# Mutating an antibody Fv against a DUF2283 domain-containing protein

The target is a bacterial DUF2283 domain-containing protein.

Target sequence: MTPTVKYRSEDNAAYIRLSQQKIVDSAEVAPDVVFDYDAEGRIVGIELLDARRQLSPELLVEAA

Starting Fv, numbered sequentially within VH and within VL: VH: EVQLVQSGAEVKKPGESLKISCKGSGYDFNKYTIGWVRQMPGKGLEWMGIIGLLENYIRYSPSFQGQVTISADKSITTAYLQWSSLKASDTAMYYCARLWYDGDFSAFDLWGQGTLVTVSS VL: DIVMTQTPLSSPVTLGQPASISCRSSQSLLHILGFTNLSWLQQRPGQPPRLLIYEASNRFSGVPDRFSGSGAGTDFTLKISRVEAEDVGVYYCMQSFRVPFTFGGGTKVEIK

Structure prediction before any mutation:
Amino acid sequence: MTPTVKYRSEDNAAYIRLSQQKIVDSAEVAPDVVFDYDAEGRIVGIELLDARRQLSPELLVEAA
Amino acid sequence: EVQLVQSGAEVKKPGESLKISCKGSGYDFNKYTIGWVRQMPGKGLEWMGIIGLLENYIRYSPSFQGQVTISADKSITTAYLQWSSLKASDTAMYYCARLWYDGDFSAFDLWGQGTLVTVSS
Amino acid sequence: DIVMTQTPLSSPVTLGQPASISCRSSQSLLHILGFTNLSWLQQRPGQPPRLLIYEASNRFSGVPDRFSGSGAGTDFTLKISRVEAEDVGVYYCMQSFRVPFTFGGGTKVEIK
């Protein structure tokens, strides 16, 4: 599948979805960066907290 | 009958090894993860780790990393919890539990009966 | 690690009266996608834990409707509308939102 980006401006948070699989666990791998995993340990998505600091304004406008 | 059946109670001495088992039946065991939970006598619940059974994906609680080994044999639908050298502080009830999913929701919906491990001289 | 704090530690209740148990997390359990992996477990004396509530407010199959969960974010509540003798035991909240998964300290419900 093609990766998608969702931005929630009210929370200053973005989600990059990489797989259709269900999220089984998640872990913060760096400050404000969380990986979500499926039951096989593969990355389903990436949670980006404090998204305005981490992503370009152009991407955030398109993802909103 | 959908169930998790654990191996029987164990009485051990410090320094001995131990491997306890959790066998799933009545459902597609390999599609789910199994978690291990410790309950020390008179205390609450502590999550020890999980194992994804198709690829043996394992995640440990930091408190238990290096203290136990979680493993599985998918051919006999069984998960394991293992100590190489038991300590008296390992005396506890140990539960296995299935992590169930509904959409993006998850919870431990199926629990084994528990395995009491007693470590004393 | 997400710390889960339960109150009260002990809840002695007259048979047929309500009980209310609070659980507070050290950080929000709300995922960006809108779900909350907060559950409530019951452990009757001498028995393994049993799932009561998942996703903060959904009763699991076979759980009586006197049990209800509510709350969002960091503050969650389990209520038993009319406590019965079979409800004696220890109740735990649990988050499966972030590894390591963590439990509250437990609330003992007993009949006085």

All structures and mutational effects described here come from computation rather than experiment.

## VL R98T

With VL R98T, the design ranks about the same as the starting Fv, which remains the template. The arginine hydrogen-bonds to target S26, lies against V34 and forms a salt bridge with E47, whereas threonine only grazes target V24, D25 and S26. Two hydrogen bonds elsewhere also disappear, but new ones from VH to target D38 and E40 may compensate.

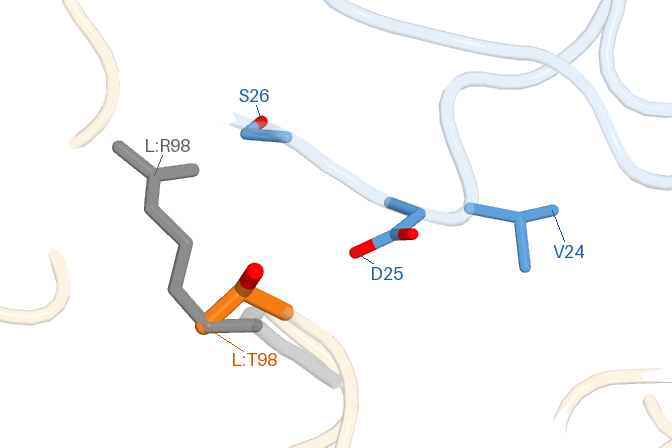
VL R98T, with the old side chain in gray, the new one in orange and target V24, D25 and S26 in blue. Each close-up shows one of several predicted models, with close polar atoms joined by dashes; the discussion ignores those that don't recur across predictions.

## VH G52S

VH G52S ranks worse and is dropped. This CDR-H2 glycine sits just within reach of target A39. The variant cannot be placed reliably on the target, so its contacts are unknown, but a side chain here may crowd the site or alter the loop.

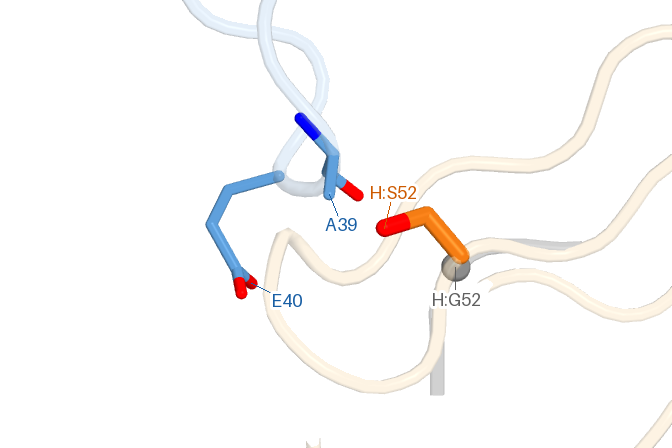
VH G52S, overlaid on the template's pose beside target A39 and E40.

## VH D104R/S106G and VL V99K

Combining VH D104R/S106G with VL V99K leaves the rank essentially unchanged, and the template stays. In CDR-H3, the new arginine rests on target I23 and pairs with the acidic D36 and E47, as aspartate could not. VL K99, however, loses valine's contact with target D25 and its backbone hydrogen bond to S26. The pose shifts, and gains and losses appear to cancel.

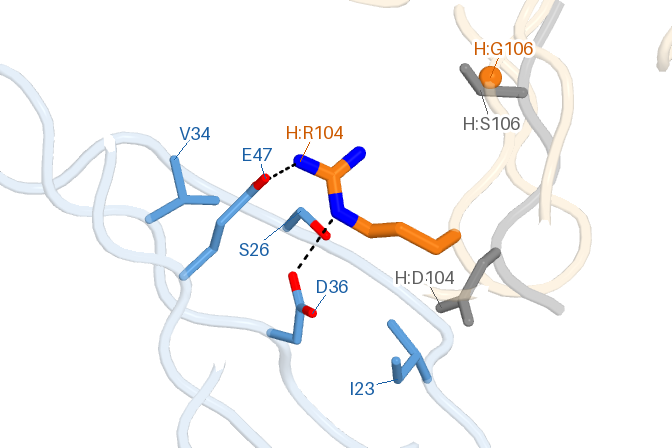
VH D104R/S106G with target I23, S26, V34, D36 and E47.

## VH Y57H/R59W and VL H31V

The design carrying VH Y57H/R59W and VL H31V ranks worse. In the template, VH Y57 and R59 hold target D25 through a hydrogen bond and a salt bridge, while VL H31 hydrogen-bonds to target D36 and E47. The new pose is uncertain, but tryptophan lacks the charge, and valine the polar side chain, that these carboxylates probably favor.

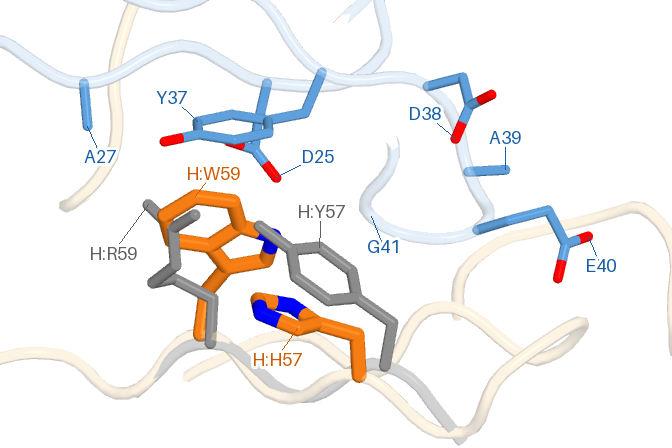
VH Y57H/R59W, overlaid on the template's pose with target D25, A27 and Y37 through G41.

## VH L54I/G103A and VL I32G

VH L54I/G103A with VL I32G ranks far worse. VL I32, in CDR-L1, covers target R8, A13, Y15 and E47, and glycine has no side chain to replace it. That is a plausible cause, although no dependable structure emerges and the VH mutations, near target E40 and K22, may contribute.

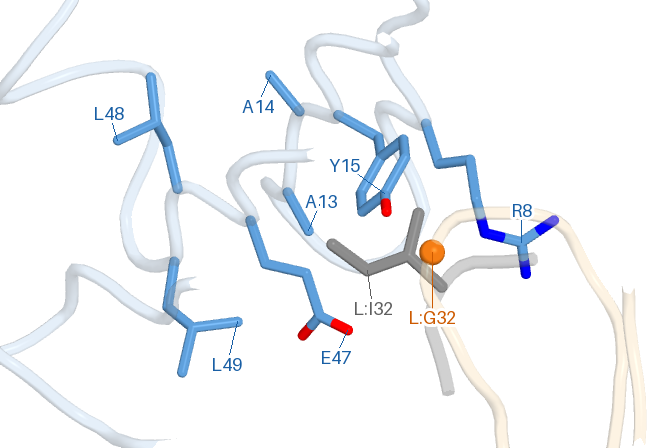
VL I32G with target R8, A13, A14, Y15, E47, L48 and L49.

## VH R59G and VL L33K/F101L

Together, VH R59G and VL L33K/F101L rank far worse than the template. They remove the arginine paired with target D25, put a charge where leucine lies against target Y15, and shrink a residue bordering target V24. Lost charge pairing and poorer nonpolar packing could both matter, but the modelled complex is too uncertain to tell.

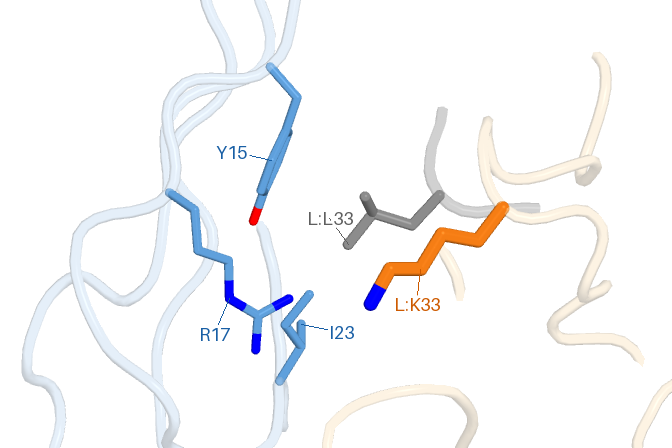
VL L33K, overlaid on the template's pose near target Y15, R17 and I23.

## VH S106L

The single mutation VH S106L ranks far better and becomes the template. Serine at this CDR-H3 position makes no lasting contact, whereas leucine reaches target V24. Covering an exposed valine with a nonpolar side chain probably accounts for the gain, despite the loss of packing between VL V99 and target D25.

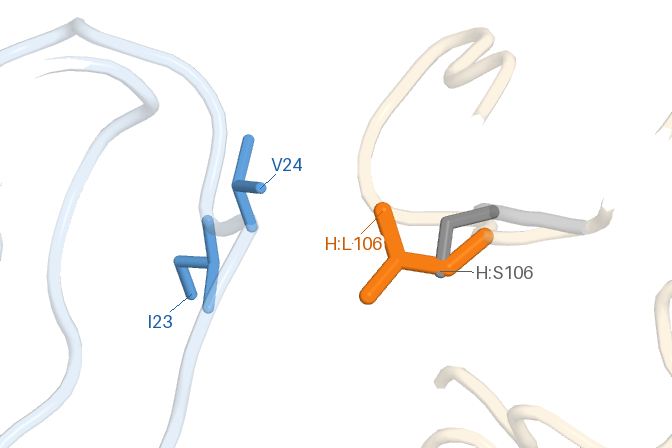
VH S106L beside target I23 and V24.

## VH G103T and VL L33Y/R98L

Adding VH G103T and VL L33Y/R98L gives a design that ranks far worse. Leucine cannot keep the salt bridge from VL R98 to target E47, and tyrosine may be too bulky where VL L33 meets target Y15. Since VL R98T was tolerated, the lost charge alone is an unlikely explanation, and there is no trustworthy pose to settle the matter.

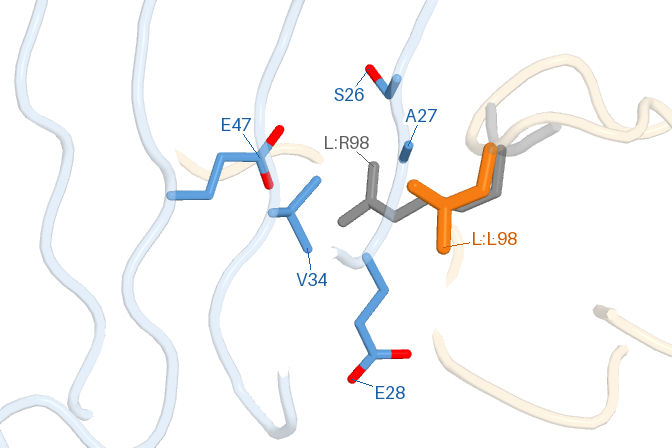
VL R98L with target S26, A27, E28, V34 and E47.

## VH G103W/D104W and VL H31Y

VH G103W/D104W plus VL H31Y also ranks far worse. Two large rings enter CDR-H3 at positions with little target contact, and the histidine bonded to target D36 and E47 is replaced. Crowding and lost hydrogen bonds are both possible, though the variant's placement is unresolved.

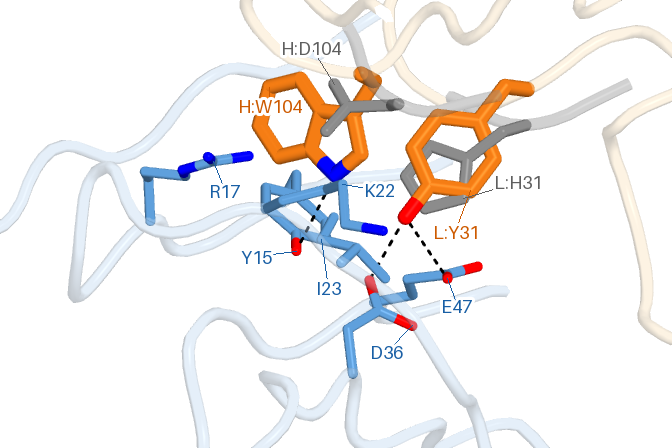
VL H31Y and VH D104W with target Y15, R17, K22, I23, D36 and E47.

## VH G103D and VL V99S/F101R

With VH G103D and VL V99S/F101R, the design ranks better, and all three mutations are carried forward. In CDR-L3, S99 keeps the backbone hydrogen bond to target S26 and adds contact with A27. VL R101 hydrogen-bonds to the backbone of target V24, a residue that phenylalanine only brushed. VH D103, like the glycine, scarcely contacts target K22 but offers a complementary charge, and VH Y101 gains contact with target A39. Better polar matching may explain the result, though no one mutation can be credited.

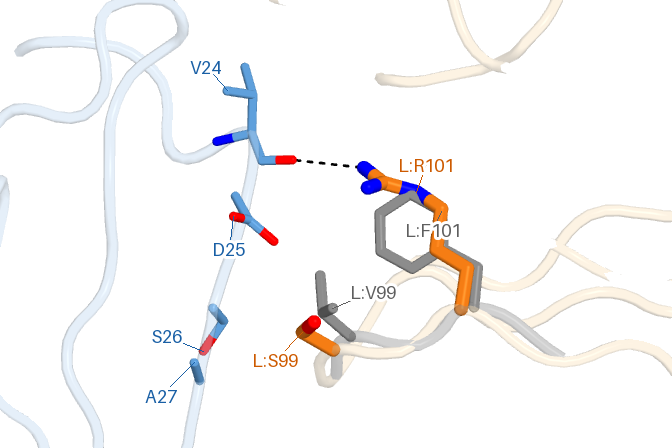
VL V99S/F101R alongside target V24, D25, S26 and A27.

## VL F97L

VL F97L ranks about level with the template and is not kept. Both residues only skim target S26, suggesting that the ring adds little to the interface. The neighboring VL R98 loses its hydrogen bond to target S26 at no evident cost.

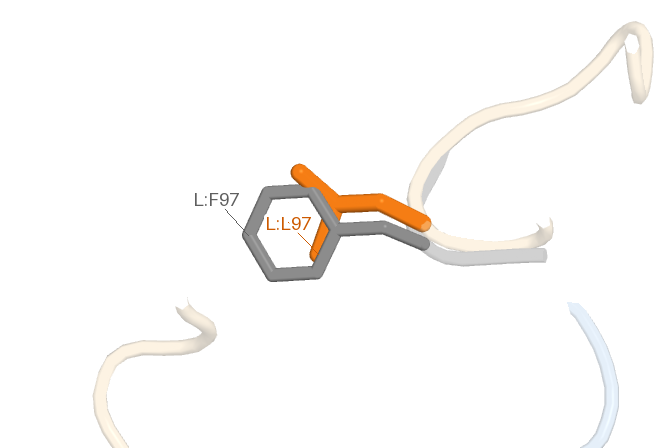
VL F97L, with no target residue close enough to be drawn.

## VH L53P/E55G and VL A56V

The combination of VH L53P/E55G and VL A56V ranks better and takes over as the template. VH E55 had a salt bridge with target R42 but also sat near the like-charged E40. Glycine gives up both, and VH N56 now hydrogen-bonds to and rests against target E40. Relief of repulsion is a reasonable inference, perhaps helped by proline shaping CDR-H2, but the mutations are not tested separately. VH P53 lightly touches target A39, while VL position 56 has no stable target contact before or after.

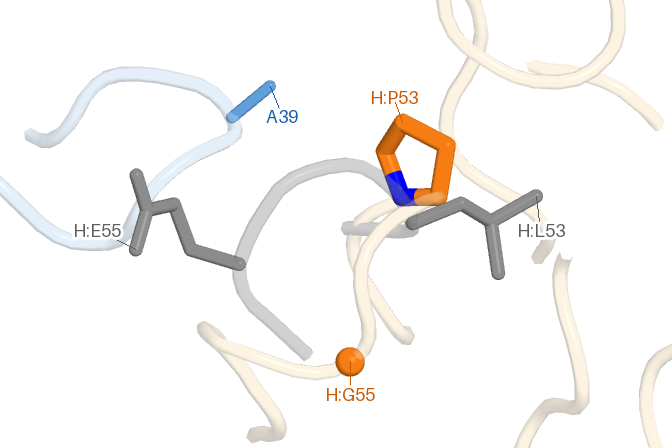
VH L53P/E55G near target A39.

## VH G52R and VL F35L/F97M

VH G52R with VL F35L/F97M ranks far worse. Unlike glycine, arginine forms a salt bridge with target E40 and a hydrogen bond to the A39 backbone. Yet VH L54 and N56 lose their hold on E40, and VL L35 barely reaches target I23, which phenylalanine covered. VL M97 remains peripheral. The new bonds seem not to repay the contacts lost.

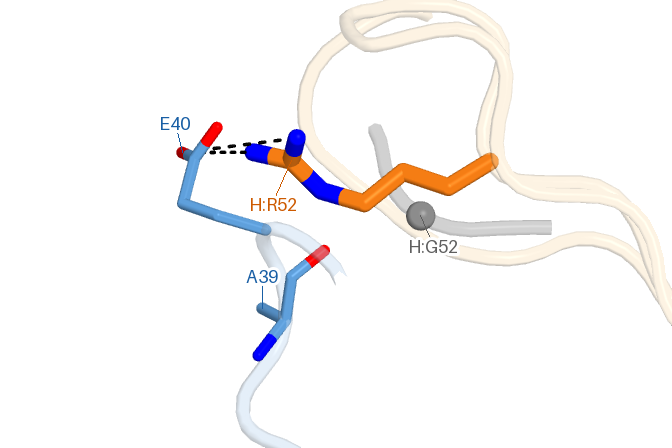
VH G52R with target A39 and E40.

## VH I50Y and VL I32L/R98N

A far worse rank follows from VH I50Y and VL I32L/R98N. Tyrosine adds a hydrogen bond to target D25, but VH Y57 loses its own, and VH N56 releases target E40. VL L32 stays on target A13 and Y15 while trading A14 for E47 and L49. VL N98 gives up arginine's contacts with target V34 and E47. The accumulated losses may outweigh the gains.

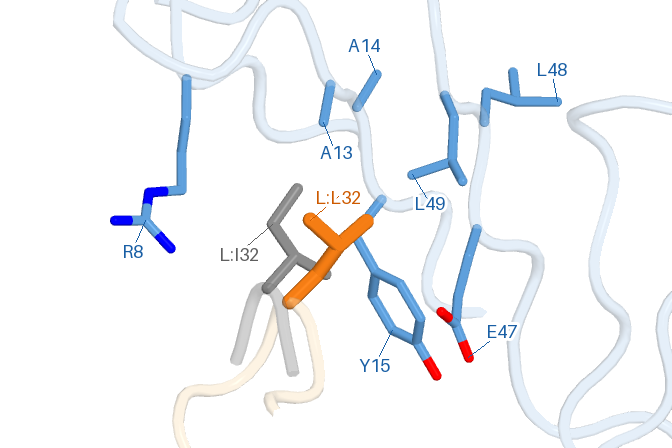
VL I32L with target R8, A13, A14, Y15, E47, L48 and L49.

## VH P53L and VL H31Y/N37G

The design with VH P53L and VL H31Y/N37G ranks worse. VL Y31 lacks histidine's hydrogen bonds to target D36 and E47 and its packing on Y15. With leucine restored at VH 53, VH N56 no longer engages target E40. Either loss could outweigh a new salt bridge from VH D102 to target K22. VL position 37 has no steady contact in either form.

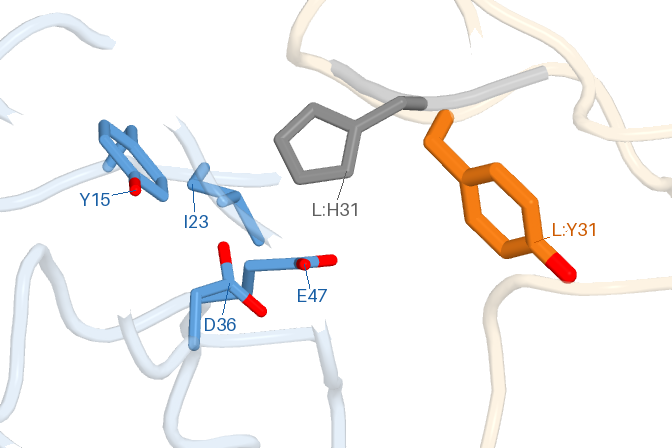
VL H31Y with target Y15, I23, D36 and E47.

## VH L53P/E55G/G103D/S106L and VL A56V/V99S/F101R

The best design overall carries these seven mutations. It ranks far better than the starting Fv, and its interface is predicted with confidence.

Final sequence: VH: EVQLVQSGAEVKKPGESLKISCKGSGYDFNKYTIGWVRQMPGKGLEWMGIIGPLGNYIRYSPSFQGQVTISADKSITTAYLQWSSLKASDTAMYYCARLWYDDDFLAFDLWGQGTLVTVSS VL: DIVMTQTPLSSPVTLGQPASISCRSSQSLLHILGFTNLSWLQQRPGQPPRLLIYEVSNRFSGVPDRFSGSGAGTDFTLKISRVEAEDVGVYYCMQSFRSPRTFGGGTKVEIK

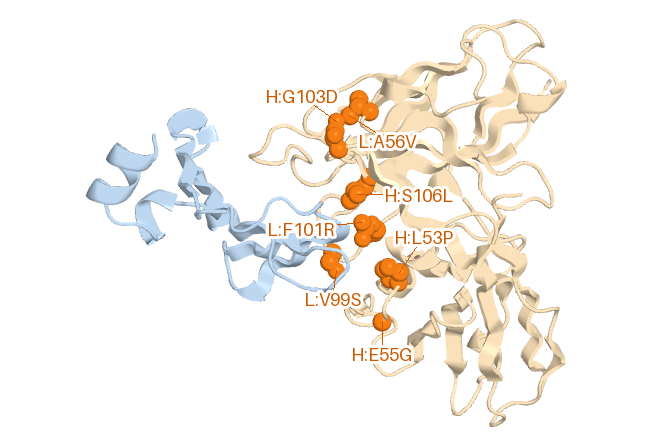
The final complex, with the target in pale blue, the Fv in pale orange and the mutated side chains as orange spheres.

The predictions favor nonpolar cover for target V24, supplied by VH L99, Y101 and L106, with leucine at VH 106 the one gain traced to a single mutation. They also favor keeping VL I32, L33 and F35 over the target patch formed by A13, Y15 and I23.

Around this packing, the models favor hydrogen-bond donors and complementary charges. Target D25 is met by VH Y57, VH R59 and VL R101, target E40 by VH N56, and target D36 and E47 by VL H31. In the final model, VH D103 forms a salt bridge with target K22, and VL S99 pairs backbone to backbone with target S26. VL 97 and 98 each tolerate at least one substitution.

The predictions argue against adding a side chain at VH G52. Less directly, because the evidence comes from combined mutations, they disfavor replacing VL H31, stripping nonpolar side chains from CDR-L1, placing an acid beside target E40, and adding bonds that displace existing contacts.